Scientist: What is the target?

Colleague: A bacteriophage T7-like Gp4 N-terminal domain-containing protein of the DNA primase/helicase kind, from Gammaproteobacteria. The sequence may cover just one domain.

Scientist: Here is the target: MLGFTLRRKPMSYYKADTVREAANGNWLFILAALAPHLEPALRKPGRHVSCPIHGGKDGFRLFKDAHLTGGGVCNTCGANHDGFELLMWLNNWDFKQCLSEVGDYLGVEKEQHPSINKPLHRHELLSRPKRLFSKSL

And here is the starting design, a 73-residue minibinder: NMSKKALAAFLIAAEILLKYFEKGEITSITAIKSLIRNLKRMIRESKKHSKLHKKFKRAYRKAKKLLKKMLAQ

A model of the two together, with the target as the first chain:
Amino acid sequence: MLGFTLRRKPMSYYKADTVREAANGNWLFILAALAPHLEPALRKPGRHVSCPIHGGKDGFRLFKDAHLTGGGVCNTCGANHDGFELLMWLNNWDFKQCLSEVGDYLGVEKEQHPSINKPLHRHELLSRPKRLFSKSL
Amino acid sequence: NMSKKALAAFLIAAEILLKYFEKGEITSITAIKSLIRNLKRMIRESKKHSKLHKKFKRAYRKAKKLLKKMLAQ
């Protein structure tokens, strides 16, 4: 019989809001590190280039505010409104993996299980809306 | 282990961000500190004496001058 360990809570975790705040203003660096196939778009910020996923002539661009948001749009594949969506689309990541990769890149401190004196917000640990974990199959 | 293409993309991003800081369009201390950290990493990742390495070091020095100016305000 194979044994496995059930854990109710991770020893440490990334808070999404903390990673978002740290990523703000750094999205061009995050994209350069975690999505190298965006290089043509990064060379021409705000200008149209070939889509990194479907190709074509010049249907994709990063938003003018991509350094803040990390967002981009392909006229055929659709818009990704921030860098988490863009990375999930480009790398076929779910949100948990994307959060971990971005947090690791930025060097964001993980939250630990709180001490007795620090309140733990149950919603931060137990669930995320299913829309945040949507499968883009 | 970053490719030459990825390093070149980082340099482009760094130079764009430096222009925004110089124009006062970005004023966040956290953002300029992140730029400096990223540039320090890219100096380590680039080949010594290469054109990219020299450009990363120049951008790093410029970013540190900007941080000093922003902290003095």

Where does it sit?

Colleague: On a mostly helical site. The binder's first helix covers the target's hydrophobic Leu28, Phe29, Ala32 and Ala33, and reaches its charged Glu39 and Arg43. The second helix meets the target's Asn26, Phe29 and Tyr105. All structures and binding changes here are computed predictions, not measurements.

Scientist: Is the binder predicted to bind better with Ile12 to Leu, Leu17 to Phe and Ile26 to Val?

Colleague: No, worse. In the starting design, Ile12 in the first helix lies against the target's Arg43, Leu17 against its Phe29 and His67, and Ile26, in a loop, against His67. The substitutions stay hydrophobic but change shape, and the model cannot place the variant reliably, so none can be singled out. The start remains the working design.

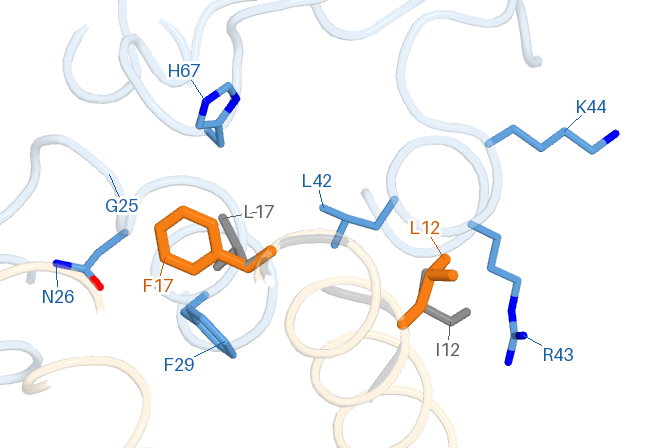
Leu17 to Phe and Ile12 to Leu, overlaid on the earlier pose near target Phe29, Arg43 and His67, with old side chains gray, new ones orange and target residues blue. These views use one predicted model apiece and draw its polar contacts as dashes; the discussion ignores those that don't recur across predictions.

Scientist: Lys5 to Arg, Phe10 to Val and Ala13 to Val, all in the first helix: keep or toss?

Colleague: Keep; predicted binding improves greatly. Val10 retains the target's Phe29, Ala32 and Ala33 but gives up Tyr105. Val13 adds the target's Leu42 to Leu28 and Phe29, and Arg5 lies along its Pro36 and His37, where lysine touched Glu39. The binder shifts, leaving His67 and bringing its own Met2 and Ala6 onto the target's Ala33. Less bulk at 10 and more at 13 may seat the helix better, though the credit belongs to the set. This becomes the working design.

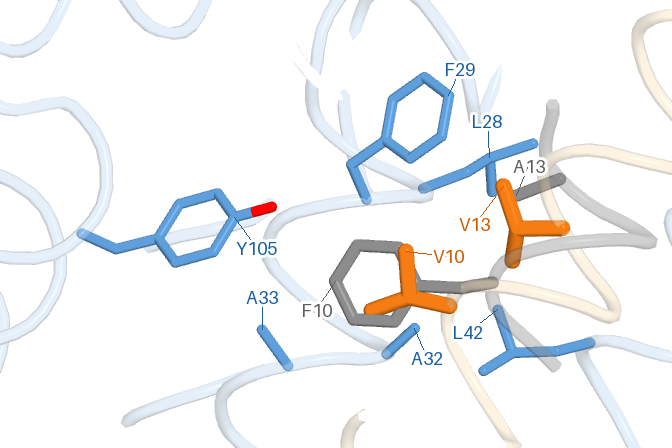
Phe10 to Val and Ala13 to Val beside target Leu28, Phe29, Ala32, Ala33, Leu42 and Tyr105.

Scientist: Do Val10 to Ala, Val13 to Glu and Tyr20 to His favour binding or disfavour it?

Colleague: They strongly disfavour it in the prediction, which finds no dependable binding position. Both valines cover the target's hydrophobic patch around Phe29, while Tyr20 only grazes its Pro45. Alanine offers less surface, and glutamate would put a charge against the target's Leu28 and Leu42. Either could plausibly do harm, but the substitutions aren't separated.

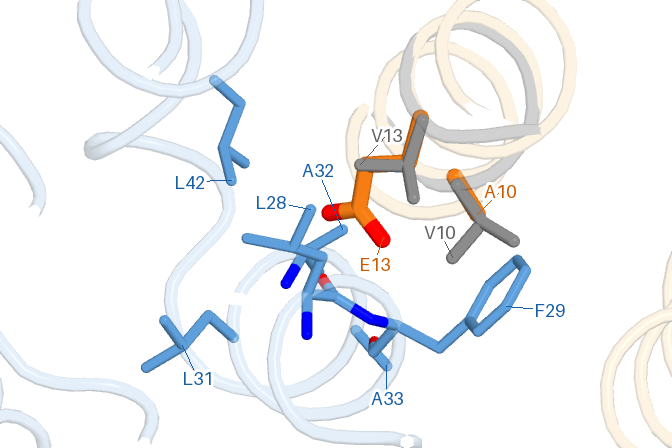
Val13 to Glu and Val10 to Ala, overlaid on the earlier pose near target Leu28, Phe29, Ala32, Ala33 and Leu42.

Scientist: Does the model expect better binding with Val10 to Ile, Leu17 to Asn and Arg41 to Lys?

Colleague: No, much worse. Ile10 touches the same target residues as valine. Polar Asn17 hardly reaches the target's Phe29, which leucine covered. In the second helix, Lys41 still lies against the target's Tyr105 but lacks arginine's hydrogen bond to its backbone. Those losses may add up, and crowding by isoleucine can't be excluded.

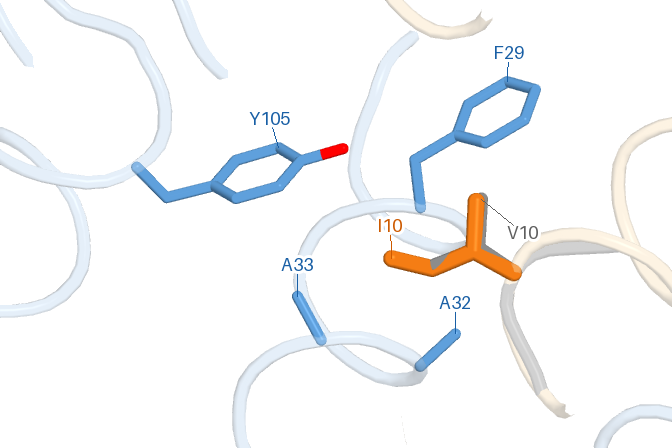
Val10 to Ile beside target Phe29, Ala32, Ala33 and Tyr105.

Scientist: Keep or toss Val10 to Phe with Asn38 to Met?

Colleague: Toss; predicted binding worsens sharply, and the pose becomes uncertain. The binder's Asn38 rests against the target's Phe29 and hydrogen-bonds to its Asn26 and Tyr105, a polar role methionine is poorly equipped for. Phenylalanine was accommodated at 10 in the starting design, but may not suit the shifted helix.

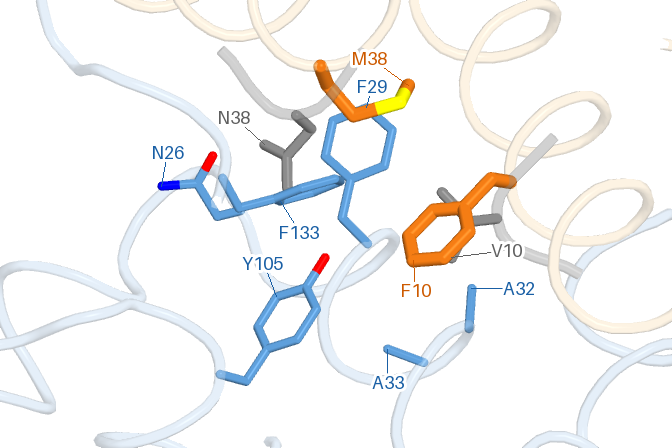
Val10 to Phe and Asn38 to Met near target Asn26, Phe29, Ala32, Ala33 and Tyr105.

Scientist: Does Ile12 to Tyr, alone, favour binding or disfavour it?

Colleague: It is predicted to disfavour it heavily. Isoleucine lies against the target's Glu39 and Arg43. Tyrosine stays with Arg43 and even hydrogen-bonds to its backbone, but loses Glu39. The binder's Arg5 and Ala9 also come away from the target's Pro36, and Arg5 from His37. The rigid ring seems to gain a local bond at the expense of the fit further along the helix.

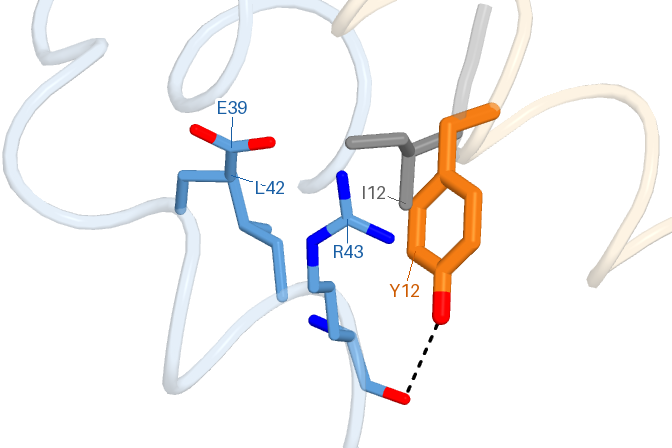
Ile12 to Tyr beside target Glu39, Leu42 and Arg43.

Scientist: Is binding expected to be better with Ser34 to Asn?

Colleague: Yes, better. Serine, in the second helix, hydrogen-bonds to Asn26 in a target loop, whereas asparagine rests against that residue without the bond. The binder's Val10 also loses touch with the target's Phe29. A somewhat larger polar group may fit the loop well, but the contacts don't really explain the gain. Asn34 joins the working design.

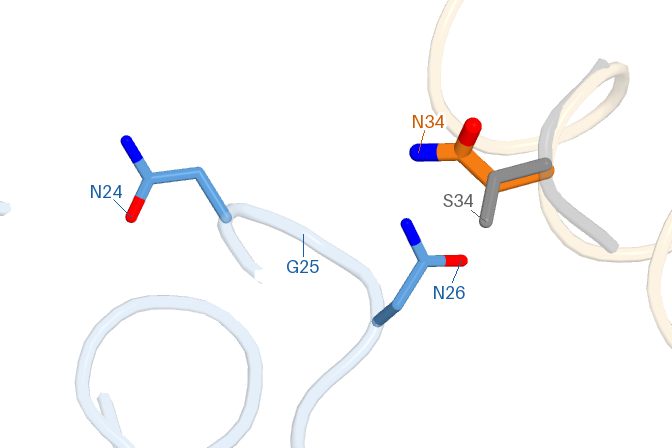
Ser34 to Asn beside target Asn24, Gly25 and Asn26.

Scientist: Ala6 to Val and Ala14 to Phe: keep or toss?

Colleague: Toss; modelled binding falls a long way. Val6 still meets the target's Ala33, and Phe14 leans on its Phe29, which alanine only brushed. However, the binder's Met2 moves from the target's Ala33 to Tyr105, Arg5 loses His37, and Ala9 loses Pro36. Extra bulk at either position may disturb the close approach of the first helix.

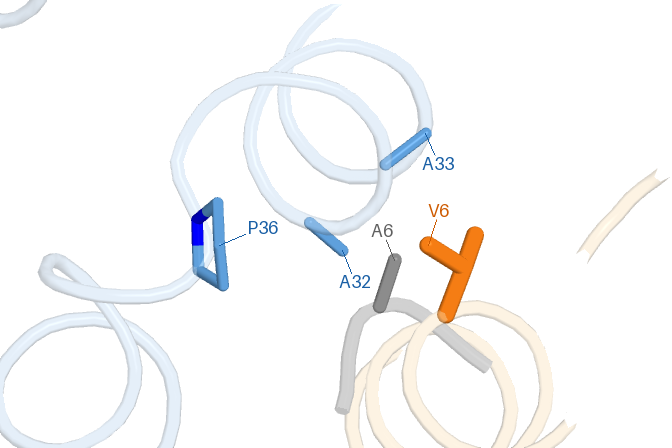
Ala6 to Val beside target Ala32, Ala33 and Pro36.

Scientist: Which way do Ala6 to Gly and Met42 to Gln push predicted binding?

Colleague: Strongly against it. Glycine gives up alanine's contact with the target's Ala33 and only skims Ala32 and Pro36. Gln42, in the second helix, has as little contact with the target's Tyr105 as methionine did, and the binder shifts. Glycine removes a methyl group and tends to loosen helices, which could matter, as could the added polarity at 42.

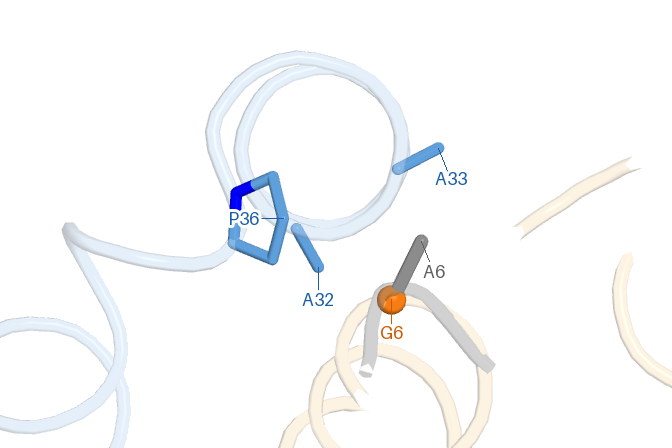
Ala6 to Gly beside target Ala32, Ala33 and Pro36.

Scientist: Is the binder predicted to do better with Ala9 to Leu, Glu25 to Pro and Asn34 to Leu?

Colleague: No, far worse. Leu9 extends from the target's Ala32 and Pro36 to Glu39 and Leu42, and Leu34 adds its Ala22 to Asn26. Binder position 25, in a loop, stays clear of the target either way. The pose moves: Arg5 trades the target's Pro36 and His37 for a salt bridge with Glu39, and Ala6 leaves Ala33. The leucines may reach further only by displacing the binder, and proline could alter its loop.

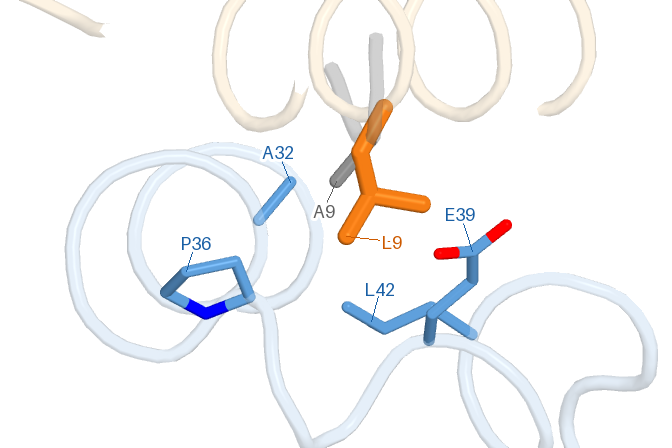
Ala9 to Leu beside target Ala32, Pro36, Glu39 and Leu42.

Scientist: Keep or toss Ala6 to Gln, Val13 to Ala and Asn34 to Ser?

Colleague: Either; predicted binding is about the same. Ala13 keeps only the target's Leu28, and the binder's Asn38 loses its bond to Tyr105. In exchange, Gln6 hydrogen-bonds to the backbone of the target's Ala33, Ser34 bonds to Asn26, and the binder's Val10, Ile12 and Ala14 pick up the Phe29 and Leu42 contacts that Val13 made. Gains and losses may cancel. The working design is unchanged.

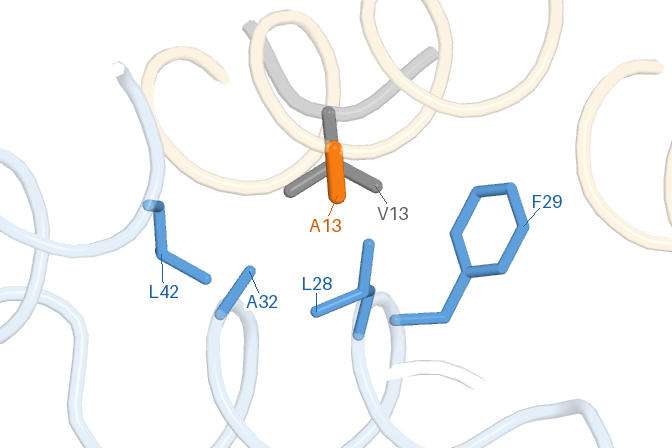
Val13 to Ala beside target Leu28, Phe29, Ala32 and Leu42.

Scientist: Do Asn34 to Thr and Met42 to Ile favour binding or disfavour it?

Colleague: They disfavour it greatly, according to the model. Threonine scarcely reaches the target's Asn26, where asparagine rested, and Ile42 remains marginal against its Tyr105. The binder shifts, and its Asn38 no longer bonds to Tyr105. Both new side chains branch close to the backbone, which may sit awkwardly in this helix.

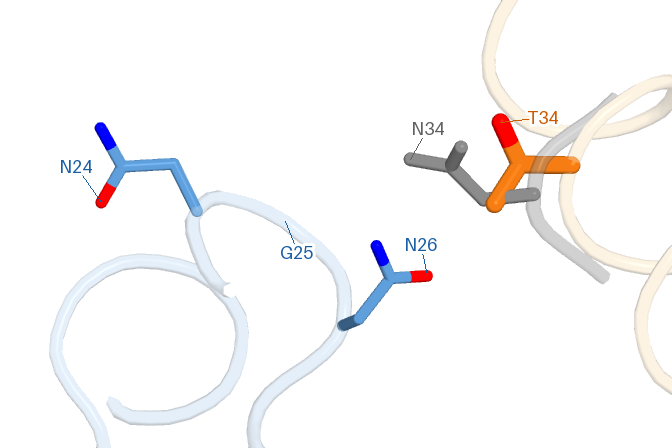
Asn34 to Thr beside target Asn24, Gly25 and Asn26.

Scientist: Is predicted binding better with Ala9 to Val and Arg41 to Leu?

Colleague: Yes, better. Val9 keeps the target's Ala32 and Pro36 and adds Glu39. Leu41 gives up the backbone hydrogen bond to the target's Tyr105, but stays against that residue and meets Arg131 and Leu132 near the end of the target chain. The binder's Arg37 and Asn38 also touch Leu132, and its Arg44 bonds to the backbone of Arg131, while Ile16 loses Pro45. Leucine may offer that tail a nonpolar resting place, though its effect isn't isolated from valine's. Both enter the working design.

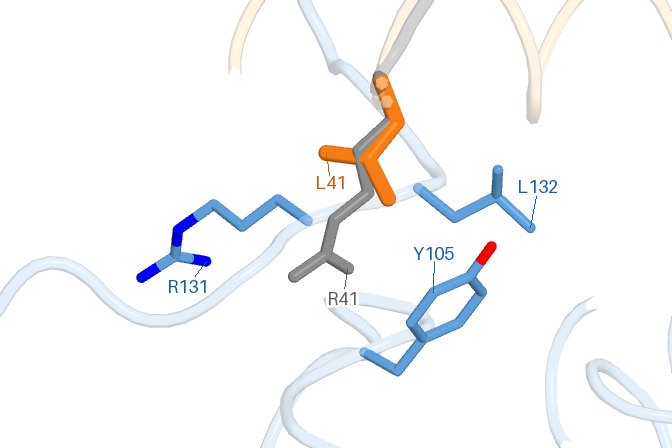
Arg41 to Leu near target Tyr105, Arg131 and Leu132, with the old binder overlaid on the new pose.

Scientist: Met42 to Tyr: keep or toss?

Colleague: Toss; predicted binding worsens. Methionine now rests against the target's Tyr105, and tyrosine adds a hydrogen bond to that contact. Elsewhere, the binder's Arg5 swaps the target's His37 for a salt bridge with Glu39, Ala6 leaves Ala33, and Asn34 loses a bond it now makes to the backbone of Gly25. The ring appears to cost more in overall fit than its bond returns.

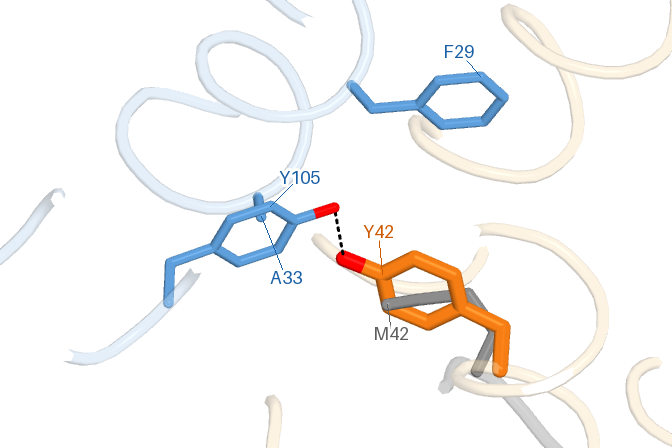
Met42 to Tyr beside target Phe29, Ala33 and Tyr105.

Scientist: Does Ile12 to Met favour binding or disfavour it?

Colleague: Neither, the prediction suggests. Methionine keeps the target's Glu39 and Arg43 and also reaches its Leu42. Unlike tyrosine, a flexible nonpolar chain seems able to lie along the stems of those charged residues without disturbing its neighbours. Ile12 stays.

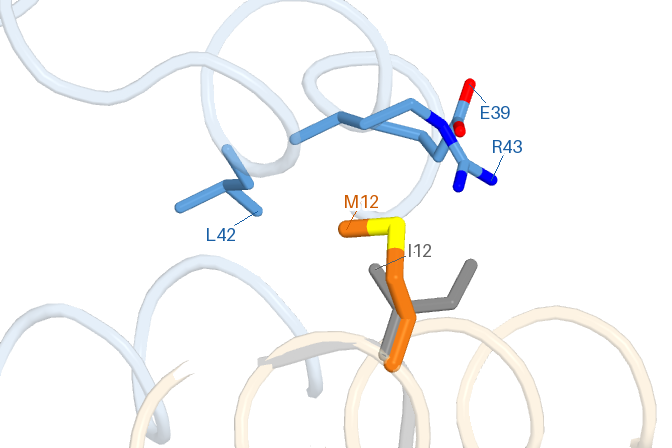
Ile12 to Met beside target Glu39, Leu42 and Arg43.

Scientist: Should we expect better binding from Arg5 to Tyr, Val13 to Ala and Arg37 to Val?

Colleague: No, the prediction is much worse. Tyr5 hydrogen-bonds to the target's Glu39 and the backbone of Pro36, but loses His37. Ala13 again keeps only Leu28, and short Val37 loses arginine's contact with the target's Leu132 and Phe133. The binder shifts, taking its Ala6 off the target's Ala33. Ala13 was tolerated in other company, so the substitutions at 5 and 37, or the combination, may be responsible.

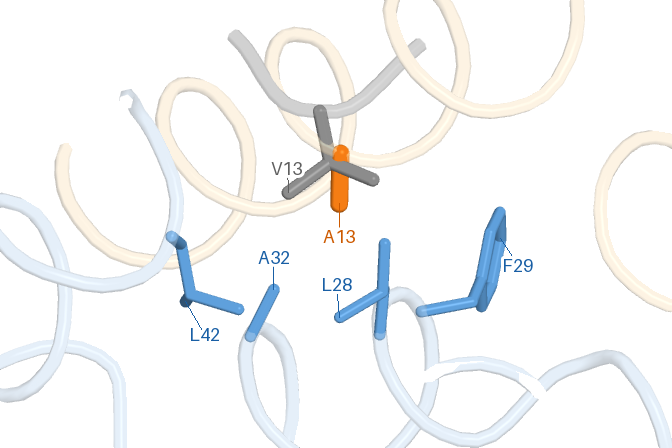
Val13 to Ala beside target Leu28, Phe29, Ala32 and Leu42.

Scientist: Keep or toss Met42 to Arg?

Colleague: Toss; computed binding drops steeply. Like tyrosine, arginine keeps methionine's contact with the target's Tyr105 and adds a hydrogen bond. Yet the binder's Arg37 loses the target's Leu132 and Phe133, and Arg5 loses His37. A large polar group here seems to unsettle other contacts, and the charge may be unwelcome near the target's Arg131.

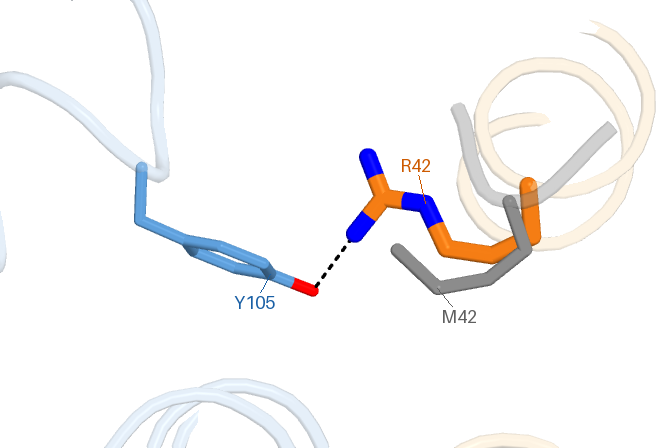
Met42 to Arg beside target Tyr105.

Scientist: Which design comes out best overall?

Colleague: The one carrying Lys5 to Arg, Ala9 to Val, Phe10 to Val, Ala13 to Val, Ser34 to Asn and Arg41 to Leu. It is predicted to bind far better than the start, with a confidently modelled interface.

Its sequence is: NMSKRALAVVLIVAEILLKYFEKGEITSITAIKNLIRNLKLMIRESKKHSKLHKKFKRAYRKAKKLLKKMLAQ

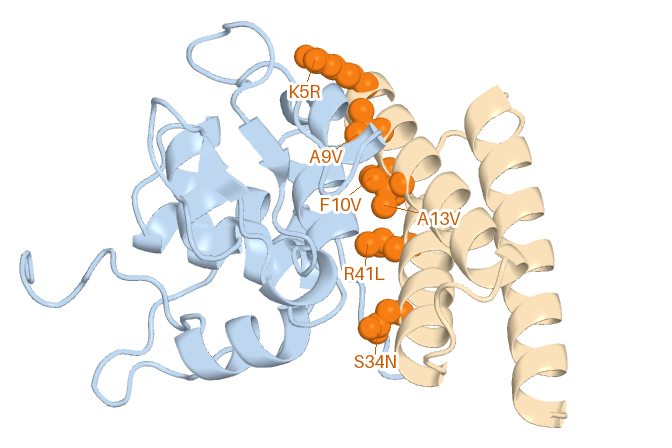
The final complex, with the target pale blue, the binder pale orange and side chains that differ from the start as orange spheres.

Scientist: So what does this target want from a binder?

Colleague: The predictions favour a close-fitting first helix, with valines at 9, 10 and 13 and leucine at 17 over the target's Leu28, Phe29, Ala32, Pro36 and Leu42. They favour Ala6 beside the target's Ala33, Arg5 along its Pro36 and His37, and isoleucine or methionine at 12 against its Glu39 and Arg43. On the second helix, they favour asparagines at 34 and 38 by the target's Asn26, and Arg37, Leu41 and Met42 around its Tyr105 and tail. Many of these preferences come from grouped substitutions, so they are individually tentative.

The clearest things to avoid are tyrosine at 12 and tyrosine or arginine at 42, each of which adds a hydrogen bond yet lowers predicted binding. More tentatively, avoid charged or polar groups over the hydrophobic patch, glycine at 6, and bulk that displaces the first helix.